The target was a colicin immunity protein from Neisseriaceae, possibly a single domain of it.

Target sequence: MTRTELIRLGERILAAEDDEALLEDLMAQFDRHVPHPEGSSLFFYPAGWNARSGSLADYAPTAEEVVDACLAYRPVCL

Starting nanobody, numbered sequentially along the chain: QVQLVESGGGLVQPGGSLRLSCAASGFTLLKHVIAWFRQAPGKEREGVSWLAMIGGPPTYVDSVKDRFTISRHNANNTVYLQMNMLKPEDTAIYYCAAVYIKGFTDDAEDWDYWGQGTQVTVSS

Predicted starting complex, target first:
Amino acid sequence: MTRTELIRLGERILAAEDDEALLEDLMAQFDRHVPHPEGSSLFFYPAGWNARSGSLADYAPTAEEVVDACLAYRPVCL
Amino acid sequence: QVQLVESGGGLVQPGGSLRLSCAASGFTLLKHVIAWFRQAPGKEREGVSWLAMIGGPPTYVDSVKDRFTISRHNANNTVYLQMNMLKPEDTAIYYCAAVYIKGFTDDAEDWDYWGQGTQVTVSS
């Protein structure tokens, strides 16, 4: 899947309304094509986020930003 | 009607285990962060554990880490809290709460939905 196709898929993920089956399917498709272990969850919360680290009010990535972060991921060596 | 319903509380001896459940009706939890809160007699309500239903790892306060496990079952629109190695200081009313993930704050007063609570008593 190309970078452009992943961005379009990410835009669909961000635009998904109350269709949980569609949202889960789109996220699974995205996750199969990126090396980042958190994958499509990065559309909703930042890498390494937890409830103790603070609010999500300022987290509003574009689909392009998430895709680029996912494709740039390199597995941590040792 | 939108509601959260907790169940699974009760009386247990120190060292024992309980599993709490929180079931949502009238809305789906998938786009929400779910938390368990507790309030002991004479104390303020405190957060215990948090889980984003869309994915990712759970979060715990240090006092329950390694003893409590939060898990999600999206197909049943339900969240569980497995409580092991219970101590008398865990005695409290336990509340389930939900907030839309984009509206998440650490301020409990800002959460959208609350259950009525379930009593957990740890006593010999």
């Amino acid at each position: 899947m190309t970078r452009t196709e992943l961005i379009r898929l990410g835009e669909r993920i961000l635009a998904a309304e109350d269709d949980e089956a569609l949202l889960e399917d789109l996220m699974a498709q995205f996750d199969r094509h990126v090396p980042h272990p958190e994958g499509s969850s990065l559309f909703f919360y930042p890498a390494g986020w937890n409830a103790r680290s603070g609010s999500l009010a300022d987290y509003a990535p574009t689909a392009e930003e998430v895709v680029d972060a996912c494709l740039a991921y390199r597995p941590v060596c040792l | 009607q939108v509601q959260l319903v907790e169940s699974g509380g009760g009386l247990v001896q120190p060292g024992g285990s309980l599993r709490l459940s929180c079931a949502a009706s009238g809305f789906t939890l998938l786009k929400h962060v779910i938390a368990w809160f507790r309030q002991a007699p004479g104390k303020e309500r405190e957060g215990v554990s948090w889980l984003a239903m869309i994915g990712g790892p759970p979060t715990y306060v240090d006092s329950v880490k390694d003893r409590f496990t939060i898990s999600r079952h999206n197909a049943n629109n339900t969240v569980y809290l497995q409580m092991n190695m219970l101590k008398p200081e865990d005695t409290a009313i336990y509340y389930c709460a939900a907030v839309y993930i984009k509206g998440f704050t650490d301020d409990a007063e800002d959460w959208d939905y609350w259950g009525q609570g379930t009593q957990v008593t740890v006593s010999s």

All structures and binding effects described here were computed, and none were measured.

The first step changed three residues in the nanobody's CDR2: Ile54 to Lys, Gly56 to Gln and Thr59 to Lys. Predicted binding was reduced. Neither the starting design nor this more positively charged variant could be placed reliably on the target, so contacts offered no explanation. The starting design remained the parent, the best design so far.

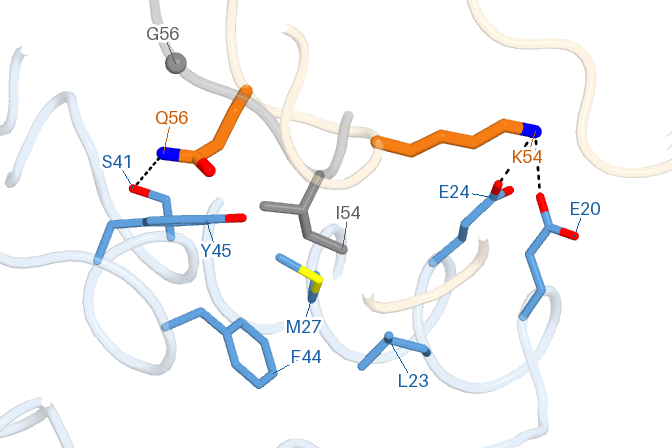
Ile54 to Lys and Gly56 to Gln near target Glu24, Met27 and Phe44, with old side chains in gray, new ones in orange and target residues in blue. Here and below, any dashes link polar atoms that lie close in one sampled model; some don't hold up in repeat predictions, and the text doesn't count them.

Step two tried Gly56 to Asn alone, and predicted binding was essentially unchanged. A small polar side chain here left the pose as uncertain as before, and the mutation was not kept.

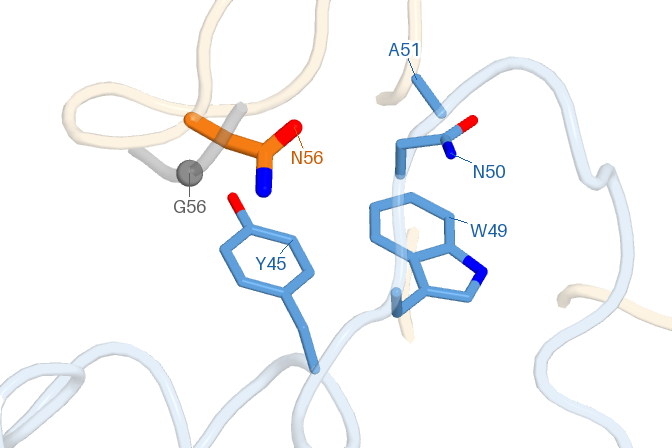
Gly56 to Asn, with target Tyr45, Trp49 and Asn50.

With Thr28 to Ile in CDR1, predicted binding again stayed about level. This variant did settle into a pose, with Ile28 against target Glu17, Asp18 and Glu20. An acidic patch may offer little reward to a purely hydrophobic side chain. The parent stayed.

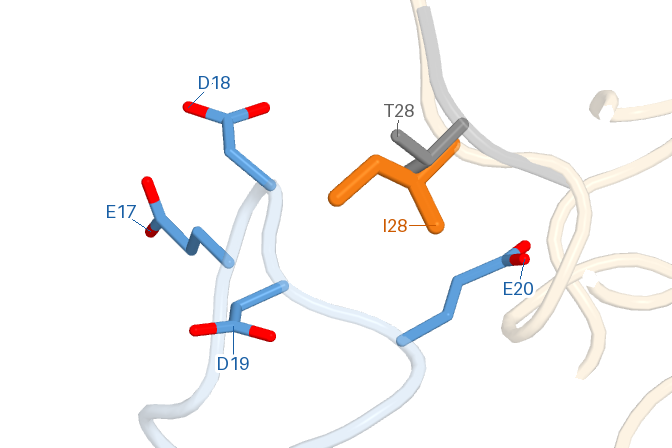
Thr28 to Ile beside target Glu17, Asp18 and Glu20, with the old binder overlaid on the new pose.

Step four made one mutation in each binding loop: Thr28 to Asn, Ala52 to Arg and Lys102 to Phe. The calculation disfavored the set. With no dependable pose before or after, the loss could not be traced to any one of them.

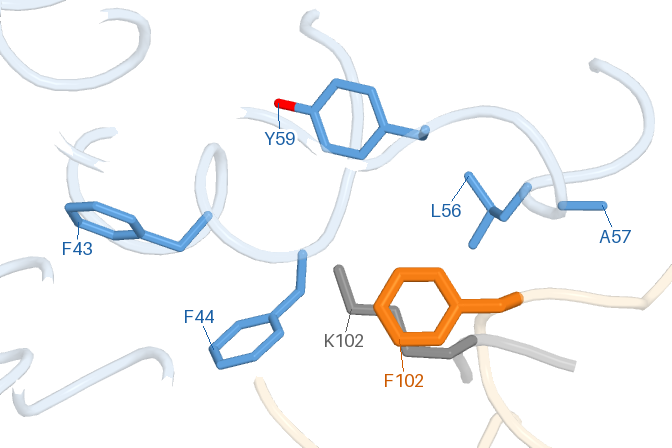
Lys102 to Phe, with target Phe43, Phe44 and Leu56.

Next came Thr28 to Tyr, Trp50 to Asp and Thr59 to Glu, which together were computed to be unfavorable. They added two acids to CDR2 and removed a large aromatic ring, but the binding geometry remained unresolved and the cause unclear.

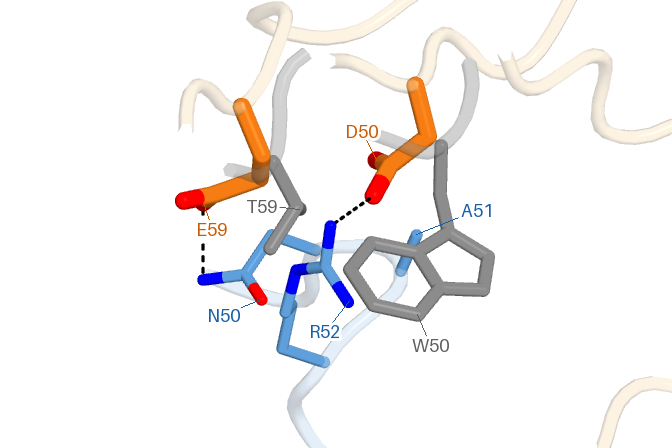
Thr59 to Glu and Trp50 to Asp, with target Asn50, Ala51 and Arg52.

Step six, Trp50 to Leu, gave weaker predicted binding. There was still no trustworthy pose to inspect. Because this mutation stood alone and kept the position hydrophobic, it suggested that the size or shape of the tryptophan mattered. Trp50 stayed.

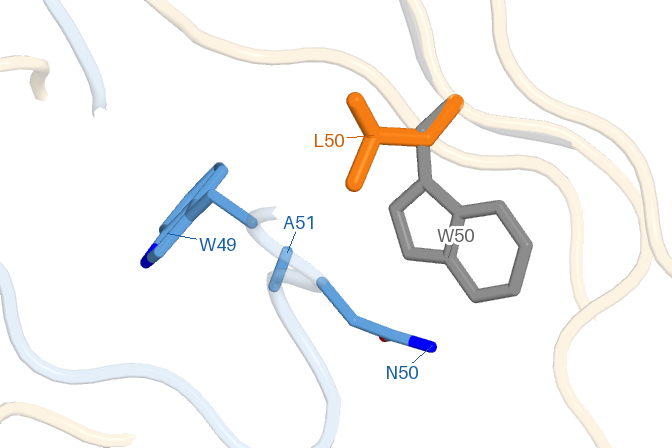
Trp50 to Leu near target Trp49, Asn50 and Ala51, with the old binder superimposed on the new pose.

Three conservative mutations followed: Leu30 to Val in CDR1, and Ile101 to Leu and Phe104 to Tyr in CDR3. Predicted binding was about the same. The nanobody still had no well-defined position on the target, and none of the three was retained.

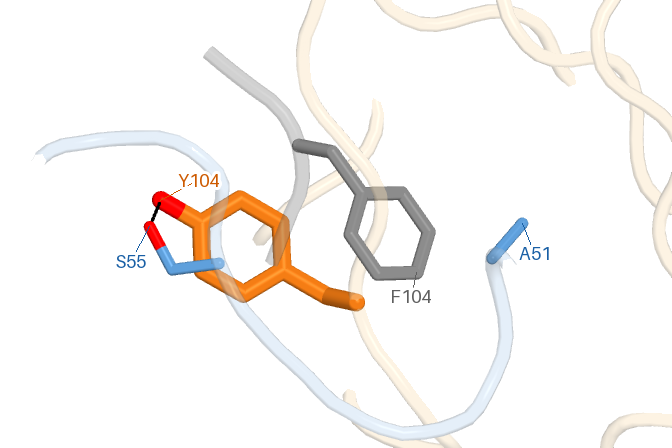
Phe104 to Tyr near target Ala51 and Ser55, with the old binder overlaid on the new pose.

Step eight changed Gly55 to Asp in CDR2, and the calculation favored it. The nanobody now adopted a defined pose, although Asp55 itself only grazed target Tyr45. So light a contact hardly explained the gain; replacing a flexible glycine may also have steadied the loop. This design became the parent.

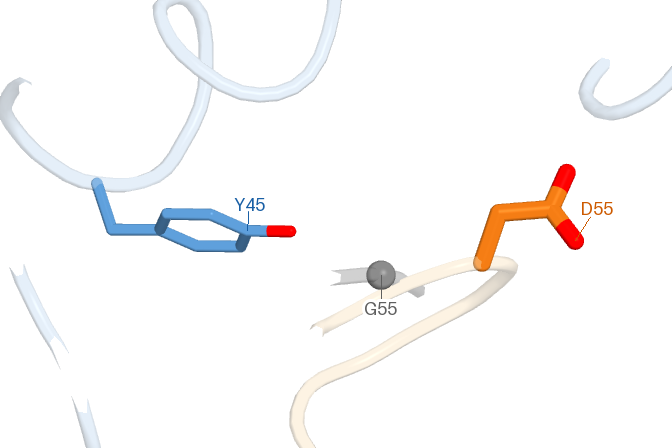
Gly55 to Asp, with target Tyr45.

Step nine combined Leu30 to Arg, Ile54 to Val and Phe104 to Tyr. Predicted binding was much weaker. In the parent, Leu30 had rested against target Asp18, Glu20 and Leu23, and Ile54 against target Leu23 and Glu24. Phe104 had nestled among target Trp49, Ala51, Gly54 and Leu56, its backbone hydrogen bonding to target Ser55 and Leu56. With all three sites altered, the pose was no longer reliable, and no single mutation could be blamed.

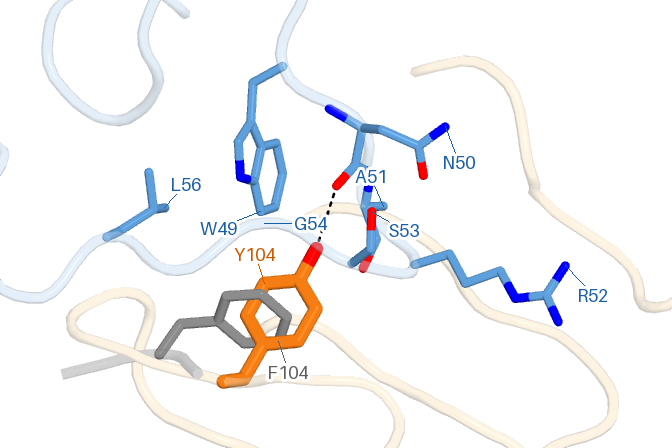
Phe104 to Tyr, with target Trp49, Ala51, Gly54 and Leu56.

Pro57 to Leu, Lys102 to Asn and Phe104 to Tyr made up step ten, and predicted binding was improved. Pro57 had packed only against target Tyr45, whereas leucine also reached Trp49 and Asn50, a reasonable fit for a hydrophobic side chain beside two aromatic rings. Tyr104 kept the phenylalanine's contacts and added a hydrogen bond to the backbone of target Ala51. Asn102, like the lysine, only brushed the target.

Elsewhere, binder Lys31 gained a hydrogen bond to the backbone of target Ile13, and Ile54 picked up target Met27 and Phe44, while binder Leu30, Ala52 and Met53 each lost some packing. The credit could not be divided, and all three mutations were carried forward.

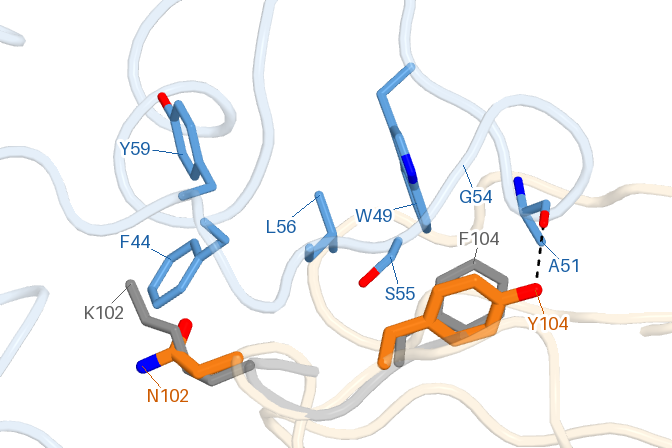
Phe104 to Tyr and Lys102 to Asn, with target Trp49, Ala51, Ser55 and Leu56.

Step eleven tried Leu30 to Phe, Tyr104 to Leu and Thr105 to Leu, a combination computed to be strongly unfavorable. The defined pose was lost. Leu30 had lain against target Glu20 and Leu23, while Thr105 had scarcely met target Ser55. Removing the well-connected ring and hydroxyl of Tyr104 was a plausible cause, though extra bulk at position 30 could also have contributed. The parent was retained.

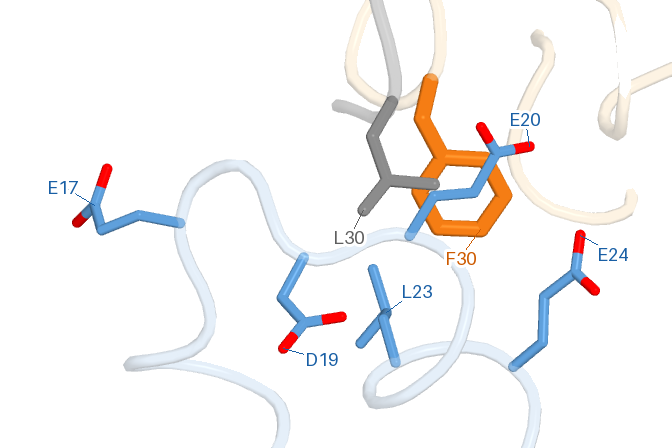
Leu30 to Phe, with target Glu20, Leu23 and Glu24.

In step twelve, Leu29 to Ser, Val99 to Ile and Asp106 to Leu produced stronger predicted binding. Asp106 had only skimmed target Ala51, Gly54 and Ser55. Leucine packed against target Arg52 and Gly54, a reminder that an arginine's long side chain can serve as a packing surface. Ser29 came lightly against target Glu17 and Glu20, where Leu29 had made no lasting contact, and position 99 had no steady contact in either form. Binder Leu30 also gained packing with target Glu24, and framework Arg72 formed a salt bridge to that same glutamate. The trio entered the parent together.

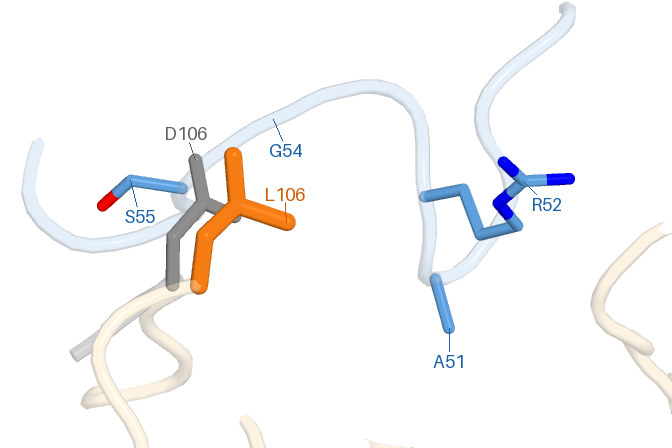
Asp106 to Leu, with target Ala51, Arg52, Gly54 and Ser55.

Leu30 to Arg, Ala52 to Val and Ile54 to Val came next, and were computed to be favorable. Val52 packed against target Trp49, which the smaller alanine had hardly reached. Arg30 kept contact with target Glu20, a suitable neighbor for a positive charge, but gave up Leu23 and Glu24. Val54 held on to target Met27 and Phe44 while releasing Leu23. Binder Ser29 settled against target Glu17, but Arg72 lost its salt bridge to target Glu24, and Tyr100 its hydrogen bond to target Glu17.

These mixed changes did not fully explain the gain, but the design became the parent. Arg30 and Val54 had both been in the set disfavored at step nine, so their effect apparently depended on the residues around them.

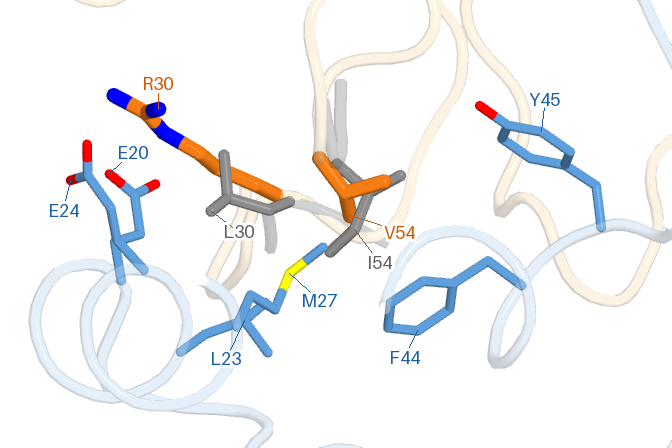
Ile54 to Val and Leu30 to Arg, with target Glu20, Leu23, Met27 and Phe44.

Step fourteen introduced Phe27 to Tyr, Arg30 to His and Val54 to Ala. Predicted binding was sharply reduced. Tyr27 made only a glancing new contact with target Asp18. His30 left target Glu20 for Ala16 and Leu23, hydrogen bonding to the Ala16 backbone, and Ala54 kept target Phe44 but lost Met27. Binder Lys31 also lost its hydrogen bonds to the backbone of target Ile13 and Leu14, and Ser29 its packing on target Glu17. The histidine's new contacts seemed not to make up for those losses, and the set was dropped.

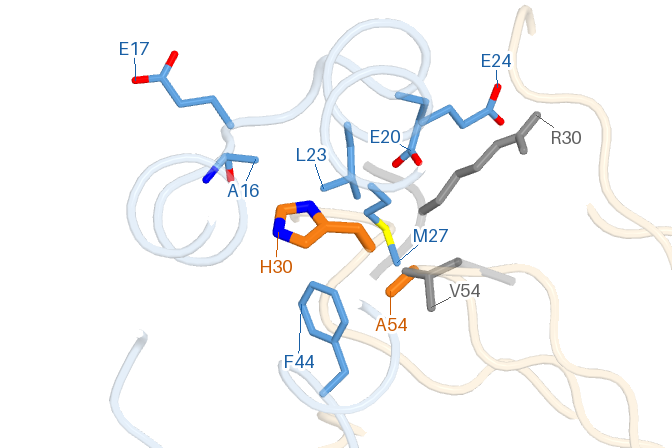
Arg30 to His and Val54 to Ala, with target Ala16, Glu20, Leu23, Met27 and Phe44.

The calculation strongly disfavored step fifteen, Thr28 to Ser with Ile101 to Thr and Leu106 to Ile. The nanobody could no longer be placed with confidence. Thr28 had sat at the fringe of target residues 17 to 19, but Ile101 had packed against target Phe44 and Leu56, and Leu106 against target Arg52 and Gly54. A smaller, polar threonine would probably suit that Phe44 and Leu56 surface poorly, although it was not tested alone. The parent stayed.

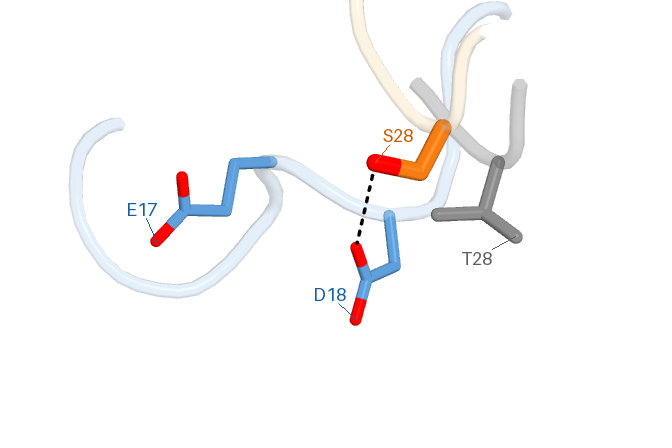
Thr28 to Ser, with target Glu17 and Asp18.

Step sixteen was Thr59 to Ser alone, and predicted binding was far weaker. Thr59 had packed against target Asn50, Ala51 and Arg52 and hydrogen bonded to the Ala51 backbone. Serine held none of these contacts, and binder Ile101 lost its packing with target Phe44 as well. The two residues differ by just a methyl group, which may have both supplied packing and oriented the hydroxyl. Thr59 was kept.

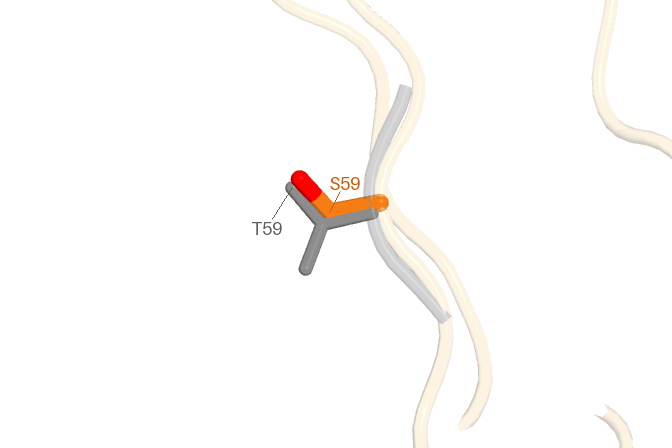
Thr59 to Ser, with the old binder overlaid on the new pose and no target residue near enough to draw.

Step seventeen combined Phe27 to Asn, Asp55 to Asn and Thr59 to Leu. It was computed to be highly unfavorable. Position 27 made no steady contact either way. Asp55 had hydrogen bonded to target Ser41 and Tyr45 and packed against the latter, while the neutral asparagine kept only the Tyr45 hydrogen bond. Leu59 packed against target Trp49, Asn50 and Ala51, but lost Arg52 and had no hydroxyl to bond with Ala51. Binder Leu57 also came away from target Tyr45 and Trp49, and Ser29 from target Glu17. Weakened CDR2 contacts were a likely cause, and the set was discarded.

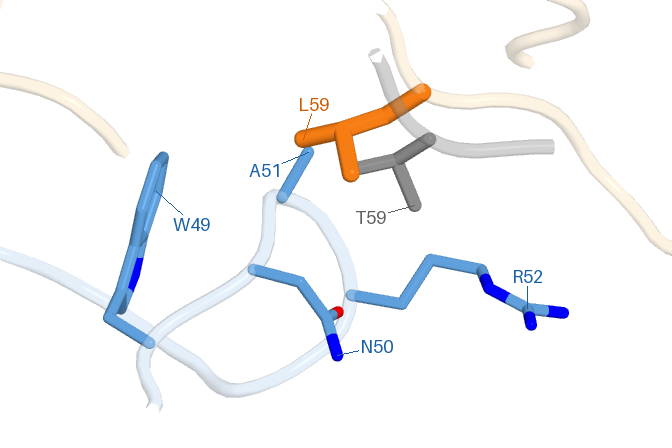
Thr59 to Leu, with target Trp49, Asn50, Ala51 and Arg52.

The best design overall was the one from step thirteen, with a confidently modelled interface and far stronger predicted binding than the start. It carried Ser29, Arg30, Val52, Val54, Asp55, Leu57, Ile99, Asn102, Tyr104 and Leu106.

Final sequence: QVQLVESGGGLVQPGGSLRLSCAASGFTSRKHVIAWFRQAPGKEREGVSWLVMVDGLPTYVDSVKDRFTISRHNANNTVYLQMNMLKPEDTAIYYCAAIYINGYTLDAEDWDYWGQGTQVTVSS

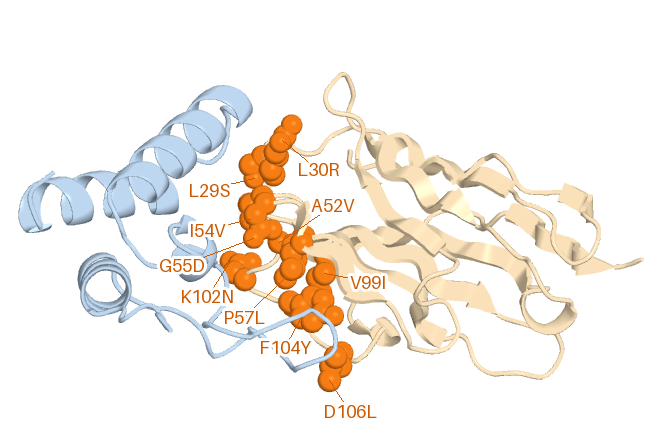
The final complex, with the target in pale blue, the binder in pale orange and side chains that differ from the start as orange spheres.

Against this target, the predictions favor a binder that covers the exposed hydrophobic residues with aliphatic side chains: Val54 on target Met27 and Phe44, Ile101 on Phe44 and Leu56, and Val52 and Leu57 around Trp49. Along target residues 49 to 56, they favor packing combined with hydrogen bonds to the backbone. Binder Thr59 and Tyr104 both bonded to target Ala51, while Trp50 and Leu106 packed against target Arg52.

Charged side chains completed the modelled interface. Binder Asp55 hydrogen bonded to target Ser41 and Tyr45, and Lys31 to the backbone of target Ile13, Leu14 and Ala16. Framework Asp62 and Arg72 formed salt bridges with target Arg52 and Glu20 respectively, with binder Arg30 also lying against Glu20.

The clearest single-mutation evidence favors Asp over Gly at binder position 55, and argues against trimming Thr59 to Ser or replacing Trp50 with Leu. Less certainly, because the mutations came in groups, the predictions disfavor shrinking position 54 to Ala, making position 101 polar, neutralizing Asp55 or removing the aromatic ring at 104.